# A Nanobody Against a Nuclear Transport Factor 2 Family Protein

The target was a nuclear transport factor 2 family protein from Actinomycetota: MAKEHPNVMIAREGFEAFEKGDMGWMDEHLSDDVVWHVGGNSKWAGAYEGKAKVLDMFVRQTQAMGSSPDVDIHDILGNDEHVVTLGTARATGPDGSSAEWKYVQVFHIKDGKAVEVWGMAENDAAVDPFLDRLPG

The starting nanobody, numbered sequentially along its chain, was: QVQLQESGGGLVQPGGSLRLSCAASGTKLSPFFVGWYRQAPGKERELVASIILGYYAYYAESVEGRFTISRDNVKNTLYLQMNSLKPEDTAMYYCRDGNRLSWGQGTQVTVSS

This is the structural model for those sequences.
């Protein structure tokens, strides 16, 4: 049937690379000046400006959880300017606490690179307490 | 079902060295997160060292410069080389793999004169 939009294919490849622990996709497809918005009201929420700070945030979150991402992608939609991912995320912290939440992640794309990203949970109350419990 | 087996602990004098091993079986060690934690009596379990996303090594401030984490993907084993050991390093040490979220029995490290 019809091929997916190129930006959707790139995003799908990115999630596959991330599942394998390969951060090469982020290095190639995030702009140097990217701004990544973490939603909600946890201690992790806010804007992370610049590729280096975004990568540091992911590394620190991975350290805090001590676990691999557990994400089920429901759909990836997109066009020349945006990619939207819909999914369910699950996380477990080192103290055994856990959370599961539906999420939307929106990527603003320019010249094949994400220049701005918004991550939003369906219900912040389902995830913010878990995130606040993480060390660090 | 993955099994993690910690070993290499023991009693050592201050300034001494130990090498801890964490042998994984059943599945390969996670490319996302592998790490060593420790828990002293009456204290919370704390992250000591980790390898994140295949190549970012992290160390707690209290052990930086003295401990080295490494992994051997052929032997499917995680290591912690501990040098210049101090009494405050005394704890039960546990390894953790990002795809396995339960804790093992650990290996005891005791540093005393």

All structures and binding outcomes described here were computed rather than measured.

## The CDR2 edge

The first design combined S50T and Y55N in the binder's CDR2, where S50 grazed target Q63 and Y55 grazed target M23. Adding the pair was predicted to make binding much weaker. No reliable bound arrangement emerged, and the starting nanobody remained the incumbent, the design to beat. Such light contacts did not explain so large a loss.

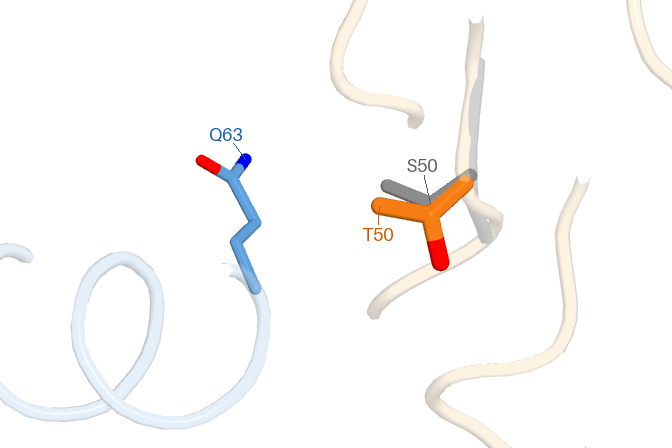
S50T near target Q63, overlaid on the incumbent's pose, with the old side chain gray, the new one orange and the target blue. Dashes in these pictures mark polar contacts in a single prediction; the discussion ignores those that don't recur across predictions.

## Around the target's G66–S68 loop

The next design carried S30T, Y58E and G98T. Binder S30, in CDR1, and the backbone of G98, in CDR3, hydrogen-bonded to target S68, while Y58, in CDR2, lay against target Q63. Once these substitutions were made, the binder was expected to grip far more loosely than the incumbent. Its position became uncertain. Crowding near the loop or the exchange of a ring for a charge could each have contributed.

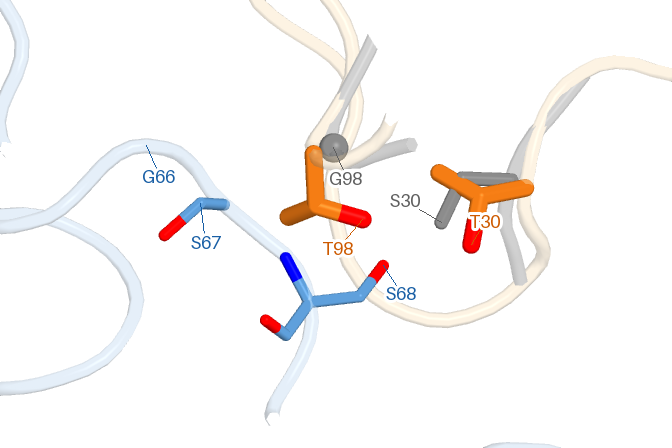
G98T and S30T, overlaid on the incumbent's pose beside target G66, S67 and S68.

F32L, S50L and N99S came together. Binder F32, in CDR1, touched target F18, E19, G21, S68 and P69; S50 brushed target Q63; and N99, in CDR3, hydrogen-bonded to target S68. In this variant, the modelled association was much weaker than in the incumbent. With no dependable complex to inspect, the loss could not be assigned to any one substitution.

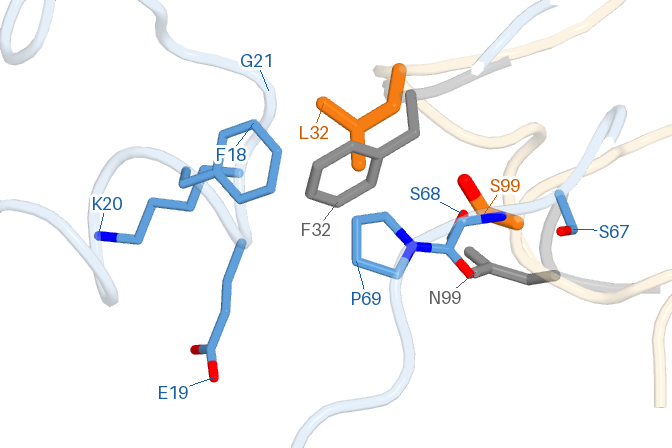
F32L and N99S, overlaid on the incumbent's pose beside target F18–G21 and S67–P69.

R96Y replaced a CDR3 arginine that rested against target G66 and hydrogen-bonded to its backbone. Adding it was predicted to weaken binding greatly, and the binder could not be placed with confidence. Arginine offers several hydrogen-bond donors on a long, flexible arm, a fit for exposed backbone carbonyls that tyrosine probably could not reproduce.

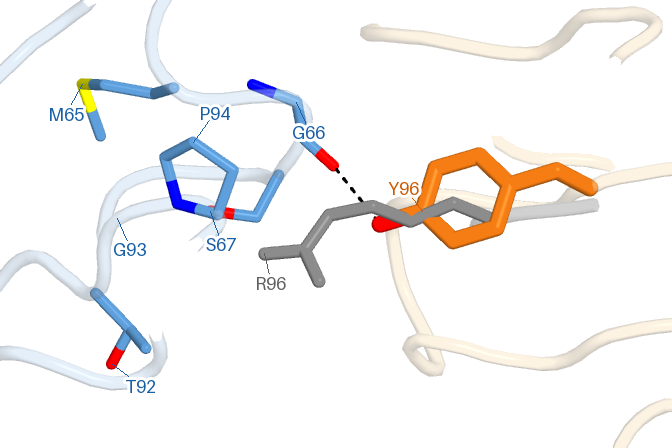
R96Y with target M65–S67 and T92–P94.

G98S altered only the binder glycine whose backbone bonded to target S68. Once it was made, the computed grip was far looser than the incumbent's, with no well-defined binding mode. Glycine fits tight spaces and adopts backbone angles unfavorable to other residues, so even a small side chain may have disturbed CDR3.

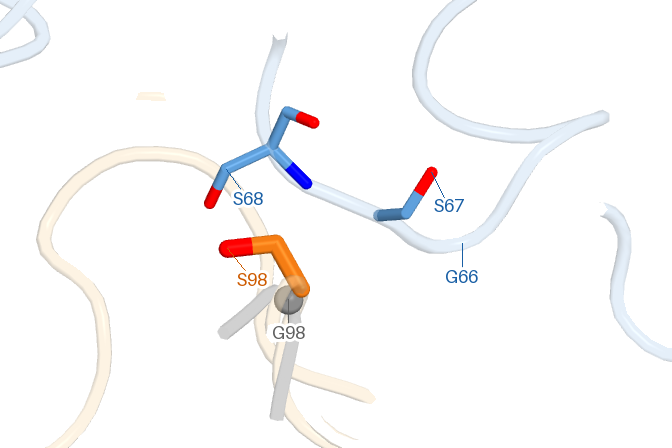
G98S, overlaid on the incumbent's pose beside target G66, S67 and S68.

G98Q put a longer, amide-tipped side chain at the same backbone contact with target S68. In this variant, predicted binding was much weaker than in the incumbent, and the complex was again ill-defined. That both a short and a long polar residue fared badly suggested a need for glycine itself.

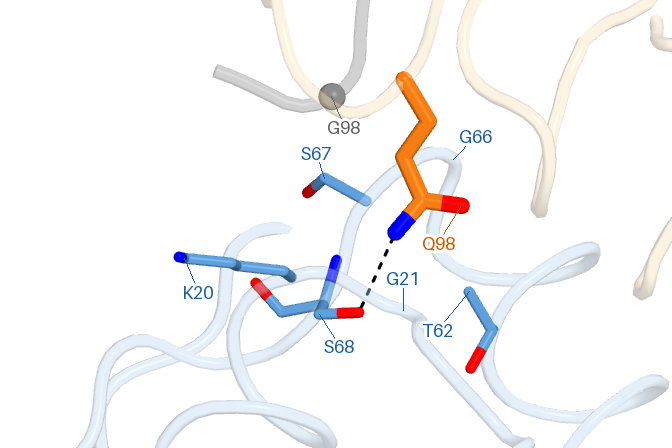
G98Q with target K20, G21, T62 and G66–S68.

Another design paired L53H with R96K. Binder L53, in CDR2, touched target M23, and R96 bonded to the backbone of target G66. Adding both was expected to make binding far weaker, and no convincing placement resulted. Lysine kept the charge without arginine's spread of donors, while histidine brought polarity to a hydrophobic contact; either might have been responsible.

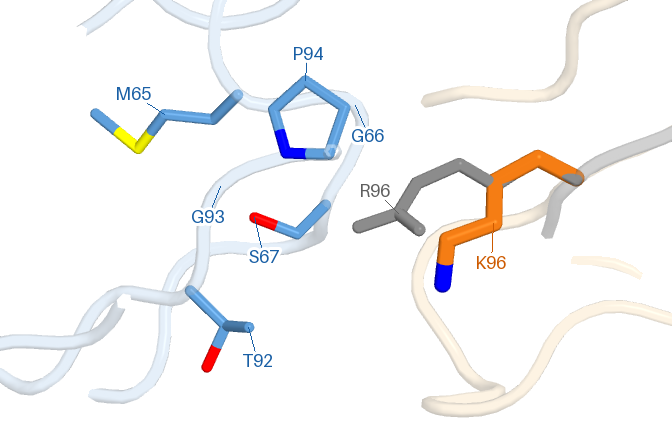
R96K, overlaid on the incumbent's pose beside target M65–S67 and T92–P94.

F32N exchanged the CDR1 ring lying among target F18, E19, G21, S68 and P69 for a small amide. Once it was made, the binder was predicted to grip more tightly than the incumbent, and this design took its place.

N32 touched target S68 and hydrogen-bonded to it. Binder F33 and N99 gained contact with target S67, and N99 bonded to the S68 backbone. Hydrogen bonds from binder S30 and R96 disappeared, as did the backbone-to-backbone bond from G98. A compact polar group apparently suited this polar loop better than a broad ring did, although the neighbors' rearrangement may also have mattered.

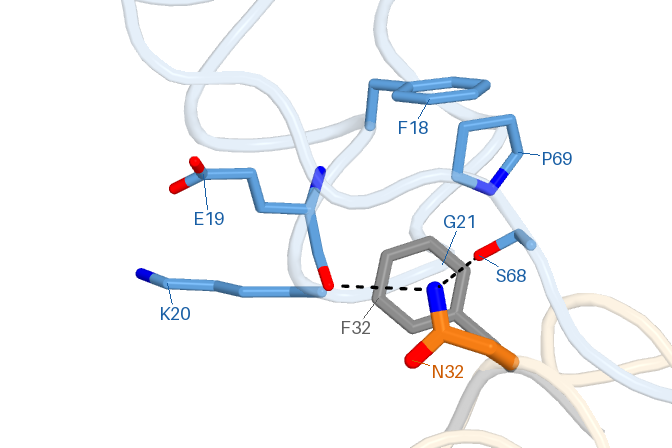
F32N with target F18–G21, S68 and P69.

## The helical face and its surroundings

On the F32N background, the next design introduced N32T, I52L and L101R. Binder N32 bonded to target S68, I52 in CDR2 sat against the target helix at V59, T62 and Q63, and L101 in CDR3 touched target T92. In this variant, the computed attachment was much weaker than in the incumbent. No trustworthy geometry emerged, and with separate patches altered at once, the cause stayed unresolved.

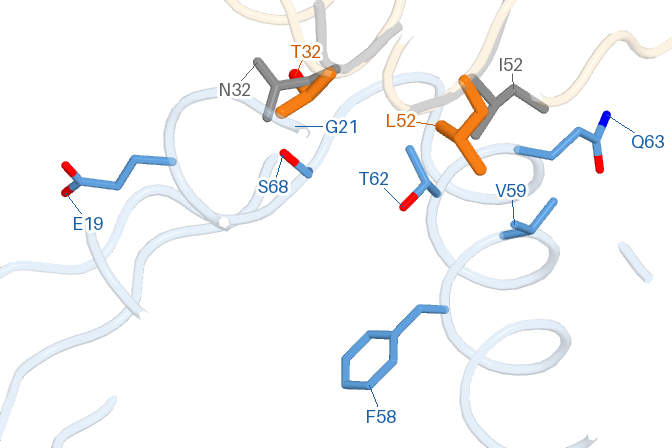
I52L and N32T, overlaid on the incumbent's pose near target G21, V59, T62, Q63 and S68.

Y55E replaced a CDR2 tyrosine that, in the incumbent, leaned on target M23. Adding it was predicted to make binding much weaker. E55 found no lasting partner, and binder L53 lost contact with target F58 while gaining target G21. A carboxylate was probably a poor cover for methionine, and the tyrosine may also have helped position its neighbors.

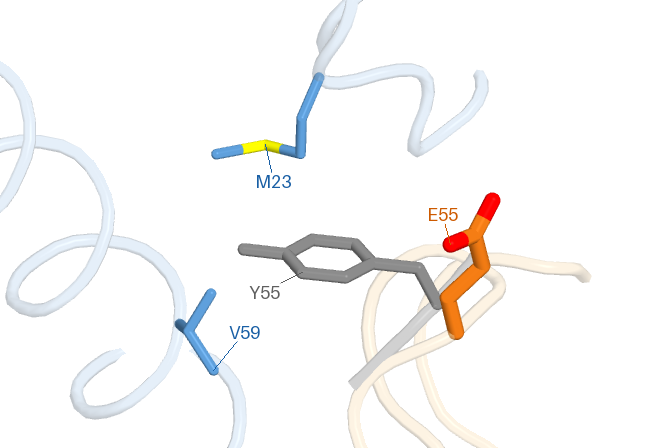
Y55E with target M23 and V59.

I52V and Y58F were then made together. Binder I52 met target V59, T62 and Q63, and binder Y58 also met Q63. Once both were in place, the expected grip was tighter than the incumbent's, and the pair was carried forward with F32N.

V52 kept the same partners, while binder F58 reached target V59 as well as Q63. Among other shifts, binder S50 gained a hydrogen bond to target Q63, and binder F33 lost contact with target T62 and S67. Trimming both side chains while keeping them hydrophobic may have seated CDR2 better on the helix, but neither substitution could be credited alone.

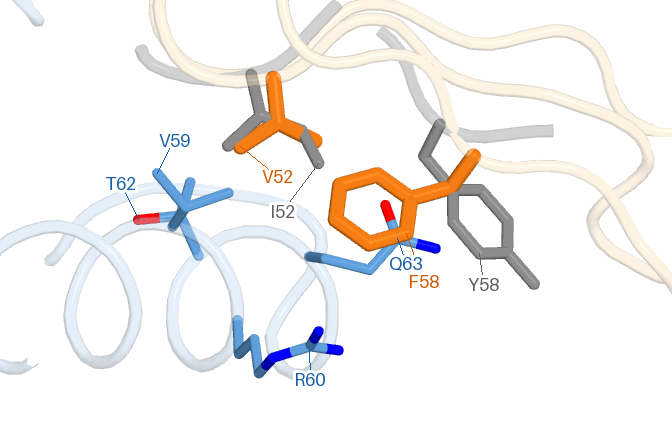
I52V and Y58F with target V59, R60, T62 and Q63.

V52N placed an amide where the binder's valine touched target V59, T62 and Q63. In this variant, modelled binding was far weaker than in the incumbent, and the nanobody found no clear seat on the target. Because the two residues are similar in size, the likely cost was burying a polar group without suitable hydrogen-bond partners.

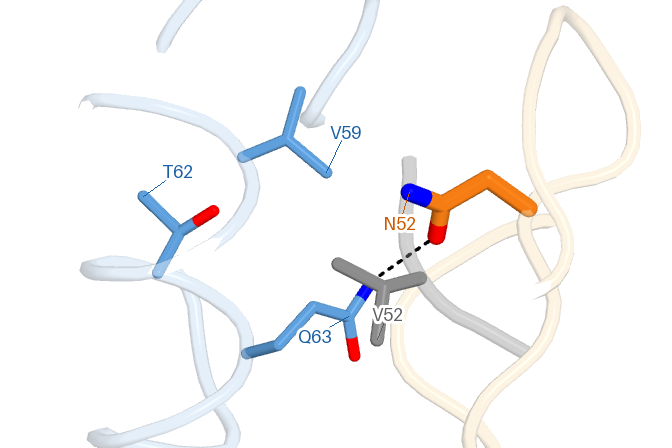
V52N with target V59, T62 and Q63.

Y56F removed the hydroxyl from a CDR2 ring resting on target V59. Adding it was predicted to leave binding about the same, so the incumbent kept Y56. The phenylalanine still touched V59, suggesting that the ring supplied the contact and the hydroxyl mattered little.

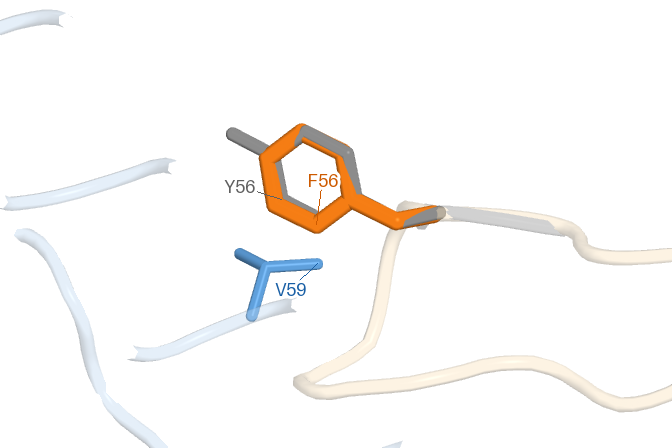
Y56F with target V59.

L53F enlarged a CDR2 leucine that by then touched target G21, M23, V59 and T62. Once it was made, the binder was expected to hold the target more tightly than the incumbent did, and the substitution was retained. F53 kept those partners and added target F58, while binder N99 traded a packing contact with target S68 for a further hydrogen bond to it. The larger ring probably filled this mostly hydrophobic patch more completely.

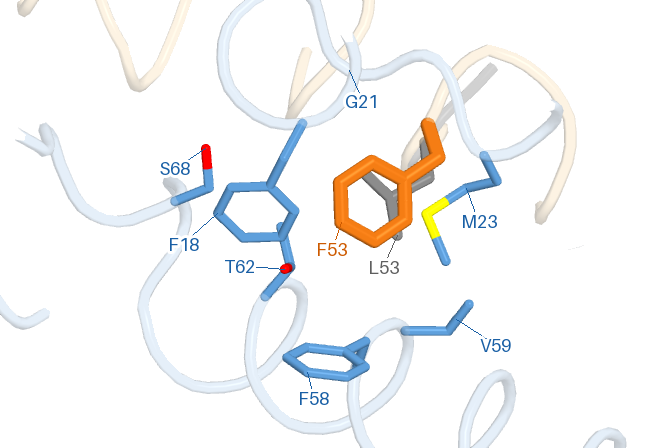
L53F with target F18, G21, M23, F58, V59, T62 and S68.

## The margins of CDR2 and CDR3

A57I, N99K and L101G were introduced together. Binder N99 touched target S67 and hydrogen-bonded to S68, whereas neither A57 nor, by this stage, L101 made a persistent contact. In this variant, predicted binding was stronger than in the incumbent, and all three substitutions were kept.

I57 and K99 had no consistent partners, and G101 only skimmed target G66, S67 and T92. Elsewhere, binder N32 gained a hydrogen bond to the backbone of target G21, and framework residues Y37 and L47 met target P94 and Q63, respectively. Binder S50 lost its bond to target Q63, and binder F58 its contact with target V59. The contacts at the substituted positions did not explain the gain, which may have reflected a resettling of the whole interface.

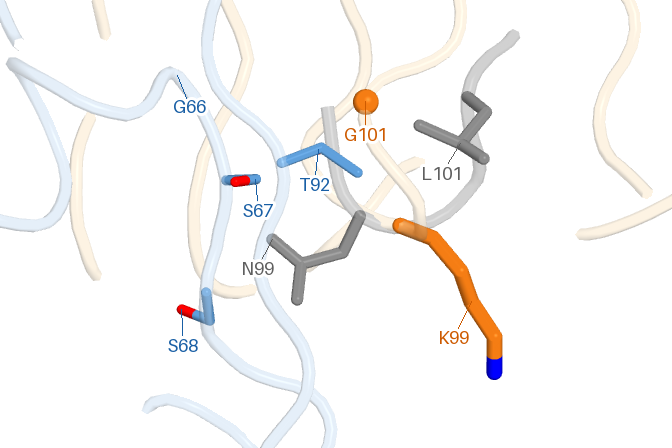
N99K and L101G with target G66, S67, S68 and T92.

## The interface as a whole

The best design carried F32N, I52V, L53F, A57I, Y58F, N99K and L101G. Its interface was modelled with confidence, and its predicted binding was far stronger than that of the starting nanobody.

Its sequence was: QVQLQESGGGLVQPGGSLRLSCAASGTKLSPNFVGWYRQAPGKERELVASIVFGYYIFYAESVEGRFTISRDNVKNTLYLQMNSLKPEDTAMYYCRDGKRGSWGQGTQVTVSS

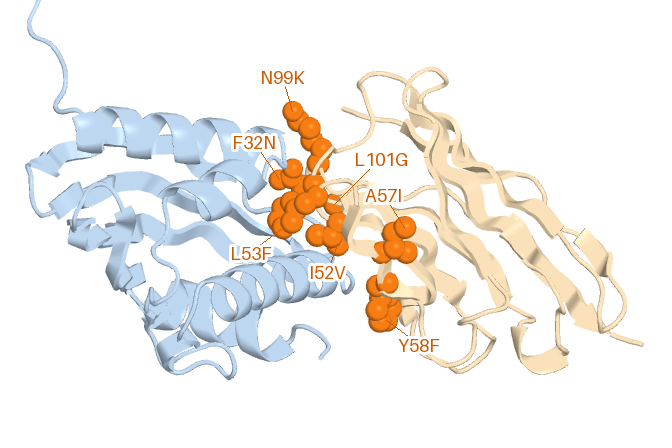
The final complex, with the target pale blue, the binder pale orange and the side chains that differ from the start as orange spheres.

Against the target's helical face, the predictions favored hydrophobic side chains: a small branched one at binder position 52 for target V59, T62 and Q63, and a phenylalanine at 53 for target F18, M23, F58, V59 and T62. Aromatic rings at binder positions 33, 56 and 58 completed this surface, with tyrosine and phenylalanine about equal at 56.

Along the target's loops, they favored hydrogen bonding. Asparagine at binder position 32 engaged target S68 and the backbones of F18 and G21, while arginine at 96 engaged target T92 and the backbones of M65 and G66. Around these, binder P31 met target K20, L47 met target Q63, and Y37 and W103 lay against target P94.

Judged by the single substitutions, the changes to avoid in the binder were a polar amide at 52, an acid in place of Y55, a tyrosine in place of R96, and a side chain on G98. Overall, the predictions favored a binder that laid nonpolar surface on the helices, offered hydrogen bonds to exposed backbone and kept that glycine in CDR3.